Nanobody edits at a TfoX N-terminal domain-containing protein

A loop phenylalanine was the most distinctive residue of the site, set among methionines and lysines on a TfoX N-terminal domain-containing protein from an unclassified Devosia. All structures and binding outcomes described here came from computation rather than experiment.

Target sequence: MTSMIEGTDRLRDILGDDPNIAEKKMFGGVAFMLNGNMLCGYTNKGKLMVRVGKELEAEARKLPGAQDMDFTGKKMGGMLFVDEAALEDDAALNQWIALATKFVGALPPK

Starting nanobody: QVQLVESGGGLVQAGDSLRLSCAASGRTFSLLAVAWFRQAPGKEREFVAAIYISSGNTYYADSVRGRFTISKDNAKNTVNLRMNSLKSEDTAIYYCAAVLPSEDLQPVFEDDFQYWGQGTQVTVSS

This is the structural model for those sequences.
């Protein structure tokens, strides 16, 4: 089981020192913001969350490990959890982050 | 629109318990989350506890974890904060706050709260 601290460190390593990315505490975890828009993060329970958007959700669900995100109790279209078993190697994590970046990077900055 | 009214504040001794209540009216079942914040004199307002209304999932600041419990009462349209083992550093005005879902439904951040009550004073003496 990946802790939130371990997961967040992995994301920092992948996202690097990009000045357009900032960390922001959310209720239940830590999020990484790209130009003020949520990109990805880890929950307090050690689950990766990614924002792929409604347009890319069908494509994203073809990747191993996609899970519905419902911790708020409401459907969160365009947001997915990713099963930690699918993230054992960094290539898989990079693939998820690339998909999220494709969607979020096209959004107007906040 | 959503209106929030806090109650239950008062003067207590260190080690005592208090129960704060936040009465919500208006479009209350469309709320995404309700939280308690507090502001001590001369300090910035700080997060205390939050609850997602639909799921019931709860979150706490480290300074209150294990001592405070946030809960909802759907029958009364209230969100309650039970504060146990109170300390003098818990002295503050306590505010109830709420947020509605946005079009891009996302996890809630501390700066997302749109609706605020007027606050209730909690004073903990030694």

Residues were numbered sequentially along each chain, not by an antibody scheme. Target residues are marked as such, and all others belong to the nanobody. Initially, target F27 was surrounded by framework F47, CDR2 A50 and Y59, and CDR3 V108, E110 and F113. CDR2 also met the target loop beginning at F71. Each mutant was built on, and compared with, the working design, meaning the best so far.

Mutant 1. L105->D and Q106->L were made together in CDR3. L105 had only grazed target K74, K75 and M76, and Q106 target M38, R51, M76 and K110. The variant looked like a better binder in the model and became the working design. D105 lay against target M76 and hydrogen-bonded to the target G77 backbone, while L106 rested on target R51. These firmer contacts probably outweighed the loss of L32 and P101 contacts with target K74, although neither edit could be credited alone.

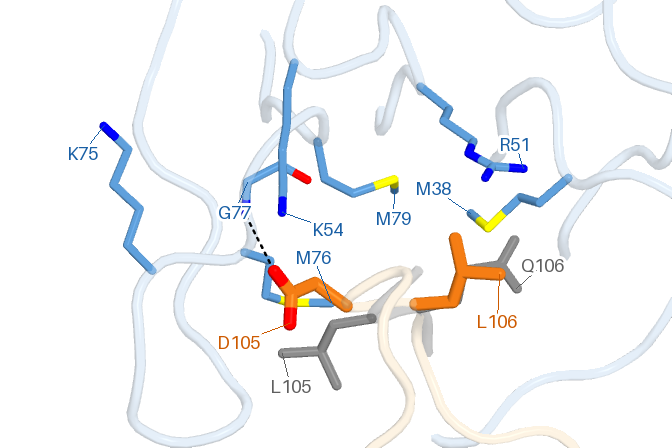
L105->D and Q106->L near target R51, M76 and G77, with old side chains gray, new ones orange and target residues blue. Here and below, any dashes link polar atoms that lie close in one sampled model; the description keeps to bonds found in a majority of the models.

Mutant 2. D105->N and P107->F also lay in CDR3. D105 had engaged target M76 and G77, and P107 had nestled among target M26, M38, F71 and M76. Predicted affinity sank far below that of the working design. F107 reached further, to target M49, M69 and M79, but N105 held no steady contact and L106 left target R51. A bulky ring replacing rigid proline may have displaced the loop, though the edits were not separated.

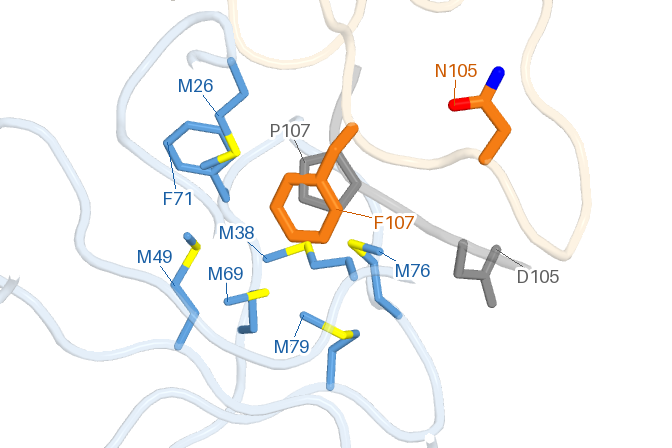
D105->N and P107->F with target M26, M38, F71 and M76.

Mutant 3. Y52->N replaced a CDR2 ring that had leaned on target F71 and T72. The modelled complex appeared less stable than the working design's. N52 kept only target T72, and S55 lost its hydrogen bonds to that loop. The tyrosine probably both covered target F71 and positioned its neighbours.

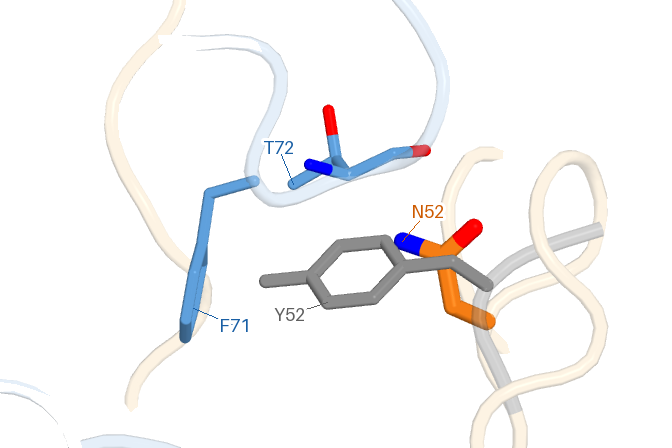
Y52->N beside target F71 and T72.

Mutant 4. E103->D shortened a CDR3 side chain that had brushed target K54. The variant was predicted to bind neither better nor worse and was not kept. D103 was equally peripheral, which probably made the length of the acid unimportant.

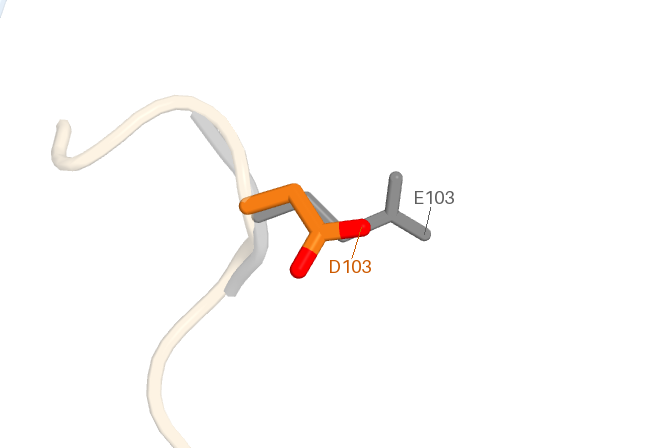
E103->D, with no target residue close enough to be drawn.

Mutant 5. L32->F enlarged a CDR1 residue that had rested on target T72. Computed affinity probably fell below the working design's. F32 touched the same residue, while D105 lost its hydrogen bond to target G77. The ring gained no partner and may have disturbed the neighbouring loop.

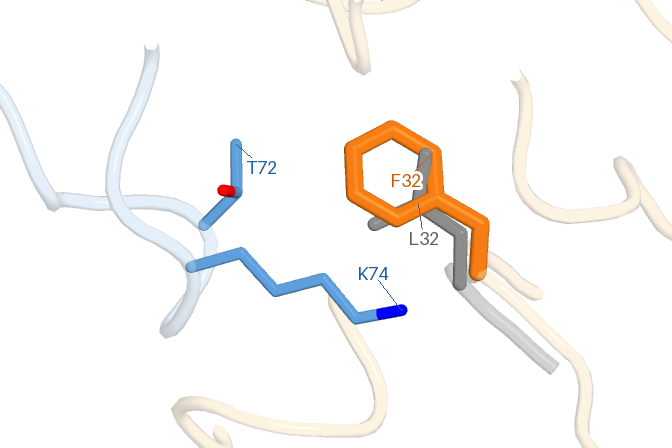
L32->F near target T72 and K74.

Mutant 6. S55->I replaced a CDR2 serine that had hydrogen-bonded to the backbone of target F71 and, through its own backbone, to target T72. With this edit, the predicted complex appeared less stable. I55 contacted target T72 and G73 but made neither bond, and the D105 bond to target G77 also disappeared. A small hydroxyl apparently suited this exposed backbone better than a branched hydrocarbon.

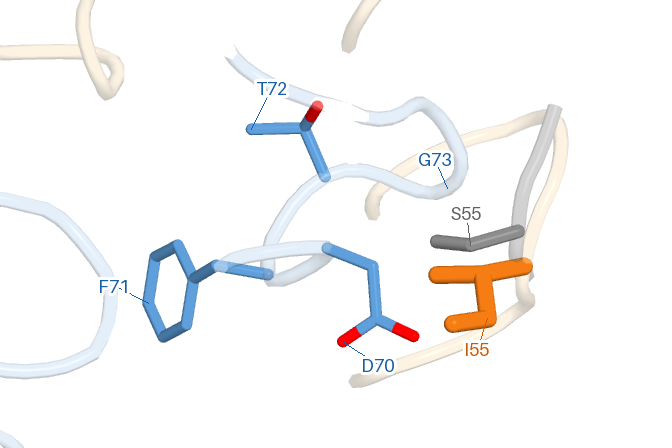
S55->I beside target F71, T72 and G73.

Mutant 7. D104->S removed a CDR3 charge that had been only loosely near target R51 and G77. In the model, the variant looked like a worse binder than the working design. S104 had no steady contact, although Y52 gained one with target F27. Longer-range attraction between aspartate and this basic surface may have been lost.

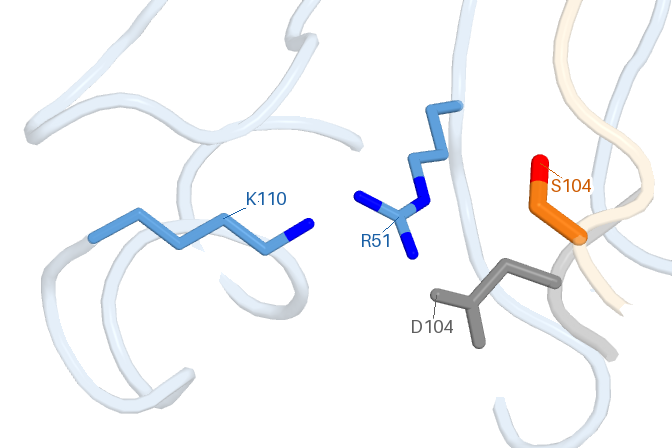
D104->S near target R51 and K110.

Mutant 8. Y59->M replaced a CDR2 tyrosine that had covered target F27 and G28. Affinity was predicted to drop. M59 retained target F27 but not G28, suggesting that a flat ring fitted this turn better than a flexible chain.

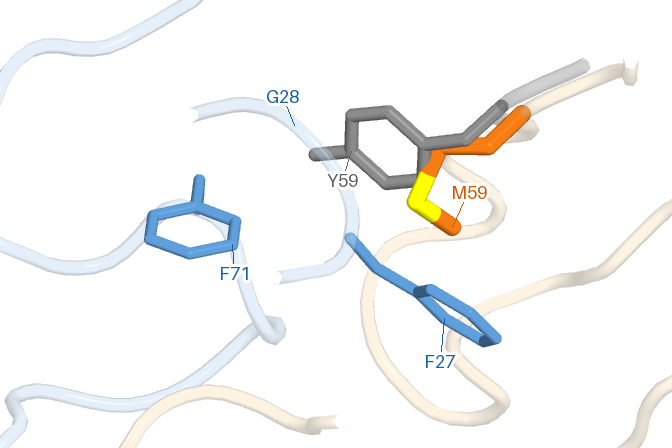
Y59->M with target F27, G28 and F71.

Mutant 9. F113->L reduced a CDR3 side chain that had pressed against target F27. The computed complex appeared more stable, and the mutant became the working design. L113 kept that contact, A33 and A35 now also reached target F27, and D104 formed a salt bridge with target K110. The smaller residue probably let the target ring settle deeper, offsetting lost contacts that included the hydrogen bonds from S55 to target T72 and from D105 to target G77.

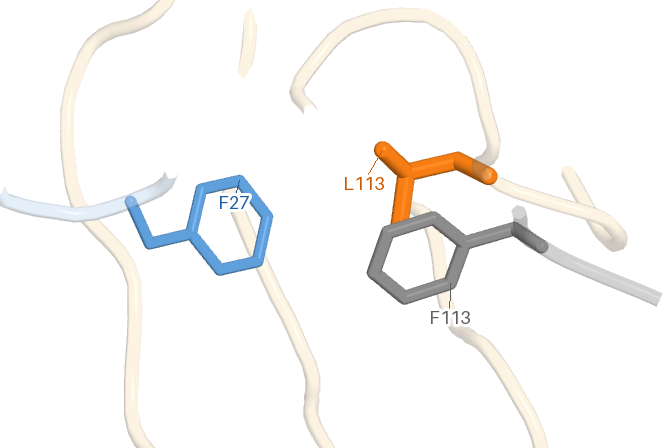
F113->L beside target F27.

Mutant 10. D105->G removed a side chain that by then formed a salt bridge with target K74 and touched target M76. The variant looked about as good a binder as the working design in the prediction and was not adopted. G105 only skimmed target K75 and M76. Gains elsewhere, including a salt bridge between D104 and target R51, may have compensated.

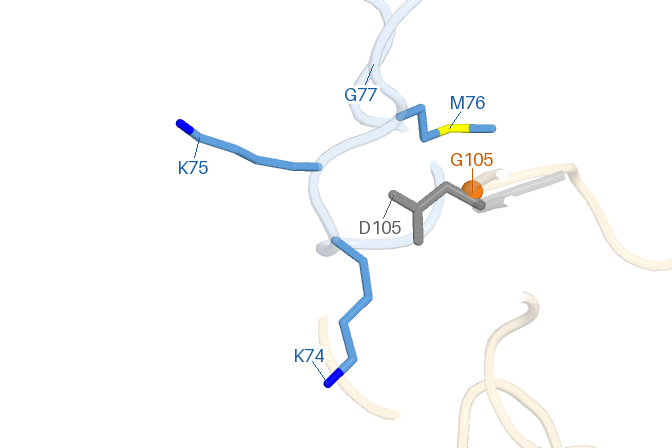
D105->G near target K74, K75, M76 and G77.

Mutant 11. L106->D placed an acid where leucine had lain against target R51. Predicted affinity stayed about level, so leucine was retained. D106 made only glancing contacts, with no salt bridge to that arginine. T58 and Y59 gained target K45, while D104 lost target K110 and D105 lost target M76, changes that may have roughly cancelled.

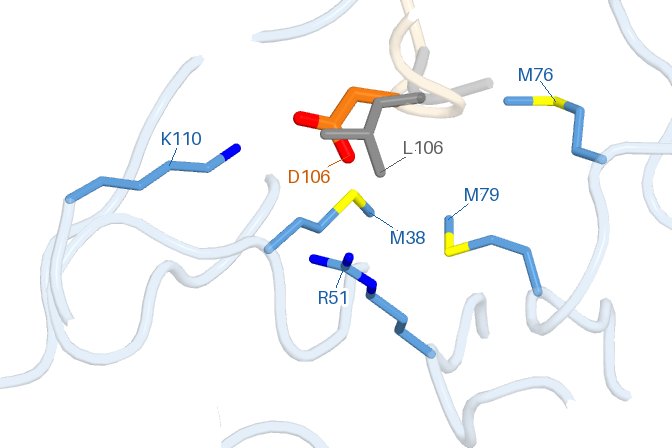
L106->D near target M38, R51, M76 and K110.

Mutant 12. S54->R lengthened a CDR2 residue that had scarcely reached target T72 and G73. The modelled complex appeared more stable, and this became the working design. R54 lay against target G73 and hydrogen-bonded to its backbone. The S55 bond to target T72 and the D105 bond to target G77 returned, and D104 switched from target K110 to R51. The long hydrogen-bond donor probably helped secure the target loop.

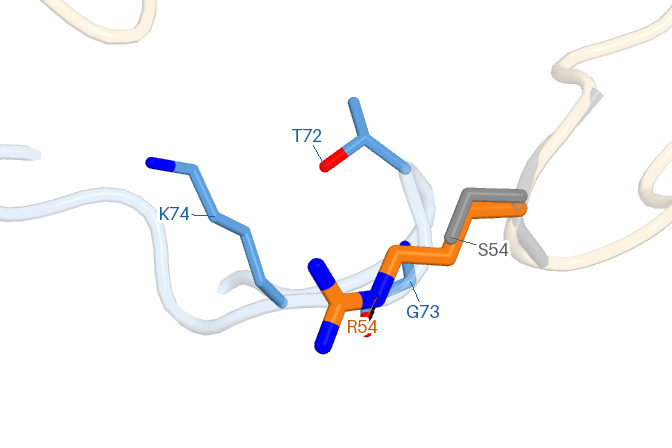
S54->R with target T72, G73 and K74.

Mutant 13. D105->L restored the original leucine where aspartate had engaged target K74, M76 and the G77 backbone. The variant was expected to be a worse binder than the working design. L105 made only faint contacts, with no salt bridge or hydrogen bond. Since glycine had been tolerated earlier, the cost probably reflected nonpolar bulk as well as lost polar contacts.

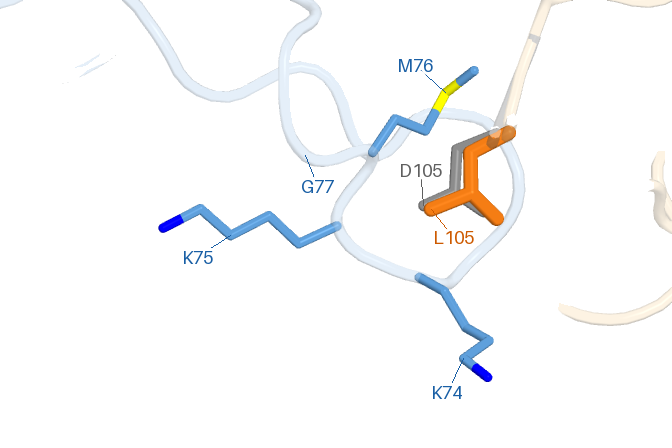
D105->L near target K74, M76 and G77.

Mutant 14. S55->Q in CDR2 was combined with V108->D in CDR3. S55 had hydrogen-bonded to target F71 and T72, and V108 had touched target F27 and bonded to it backbone to backbone. Computed affinity fell. Q55 touched only target G73, while D108 gained a salt bridge with target K74 but lost the backbone bond. The new charge pair apparently could not replace the lost hydrogen bonds, though either edit could have been responsible.

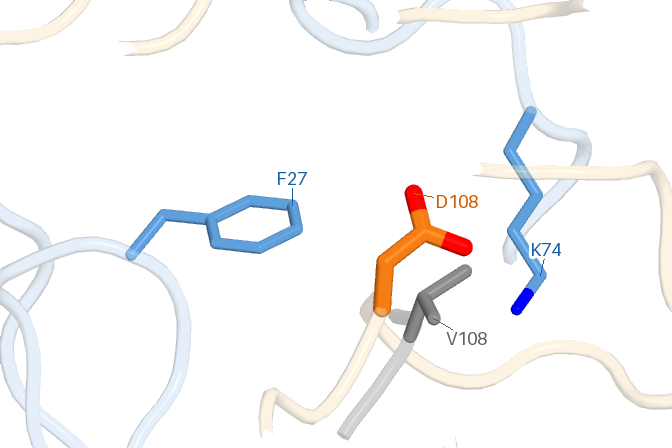
V108->D, from the double mutant, with target F27 and K74.

Mutant 15. Y59->K put a positive charge in place of the ring covering target F27 and G28. The predicted complex appeared less stable than the working design's. Like methionine, K59 kept only target F27, and hydrogen bonds from S55 to target T72 and from D105 to target G77 were lost. The shared result pointed to the missing ring more than to charge.

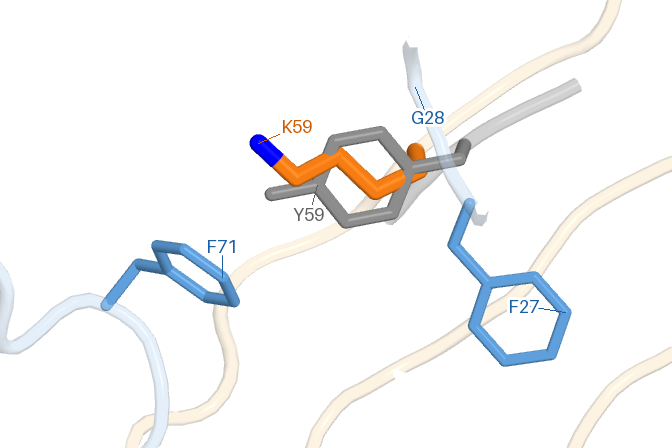
Y59->K with target F27, G28 and F71.

Mutant 16. Y52->N and N57->Q were paired in CDR2. Y52 had contacted target F27, F71 and T72, and N57 had hydrogen-bonded to the target F71 backbone. The variant looked like a far worse binder in the model. N52 bonded to that backbone instead, but the ring's packing was gone, Q57 merely grazed target K45, and R54 lost target G73. Y52->N alone had cost less in an earlier background, so the longer glutamine may have added to the damage.

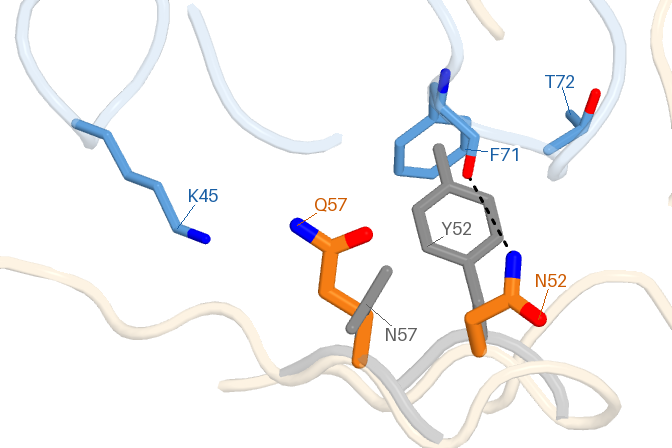
Y52->N and N57->Q near target K45, F71 and T72, with the old binder laid onto the new pose.

The best design was mutant 12, carrying S54->R, L105->D, Q106->L and F113->L. It was predicted to bind far better than the starting nanobody, with a confidently modelled interface.

Final nanobody: QVQLVESGGGLVQAGDSLRLSCAASGRTFSLLAVAWFRQAPGKEREFVAAIYIRSGNTYYADSVRGRFTISKDNAKNTVNLRMNSLKSEDTAIYYCAAVLPSEDDLPVFEDDLQYWGQGTQVTVSS

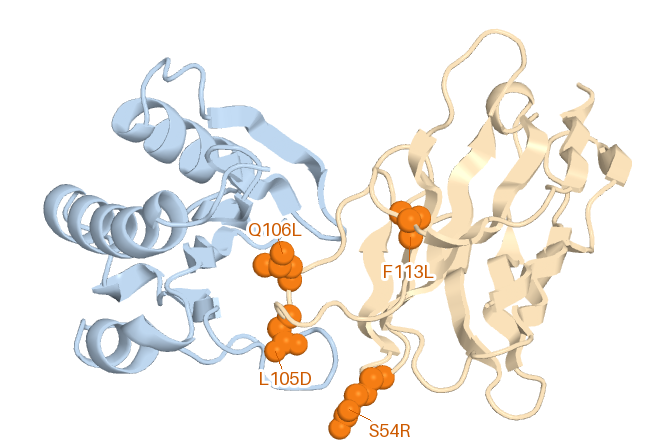
The whole final complex, with the target pale blue, the binder pale orange and side chains differing from the start as orange spheres.

Overall, the predictions favored enclosing target F27 with A33, A35, F47, A50, Y52, Y59 and V108, and with leucine rather than phenylalanine at 113. Along the backbone of target F71, T72 and G73, they favored hydrogen bonds from R54, S55 and N57, supported by the Y52 ring. The preferred CDR3 placed acids at 104 and 105, facing target R51 and K74, and kept P107 among the target's methionines. F109 on the nonpolar patch and D111 paired with target K24 also contributed contacts but were never varied. Positions 103 and 106 tolerated aspartate, and 105 tolerated glycine. The predictions disfavored removing the rings at 52 or 59, removing the charge at 104, adding bulk at 32 or 55, and leucine at 105. Phenylalanine at 107, aspartate at 108 and glutamine at 57 also fared poorly, but only in double mutants.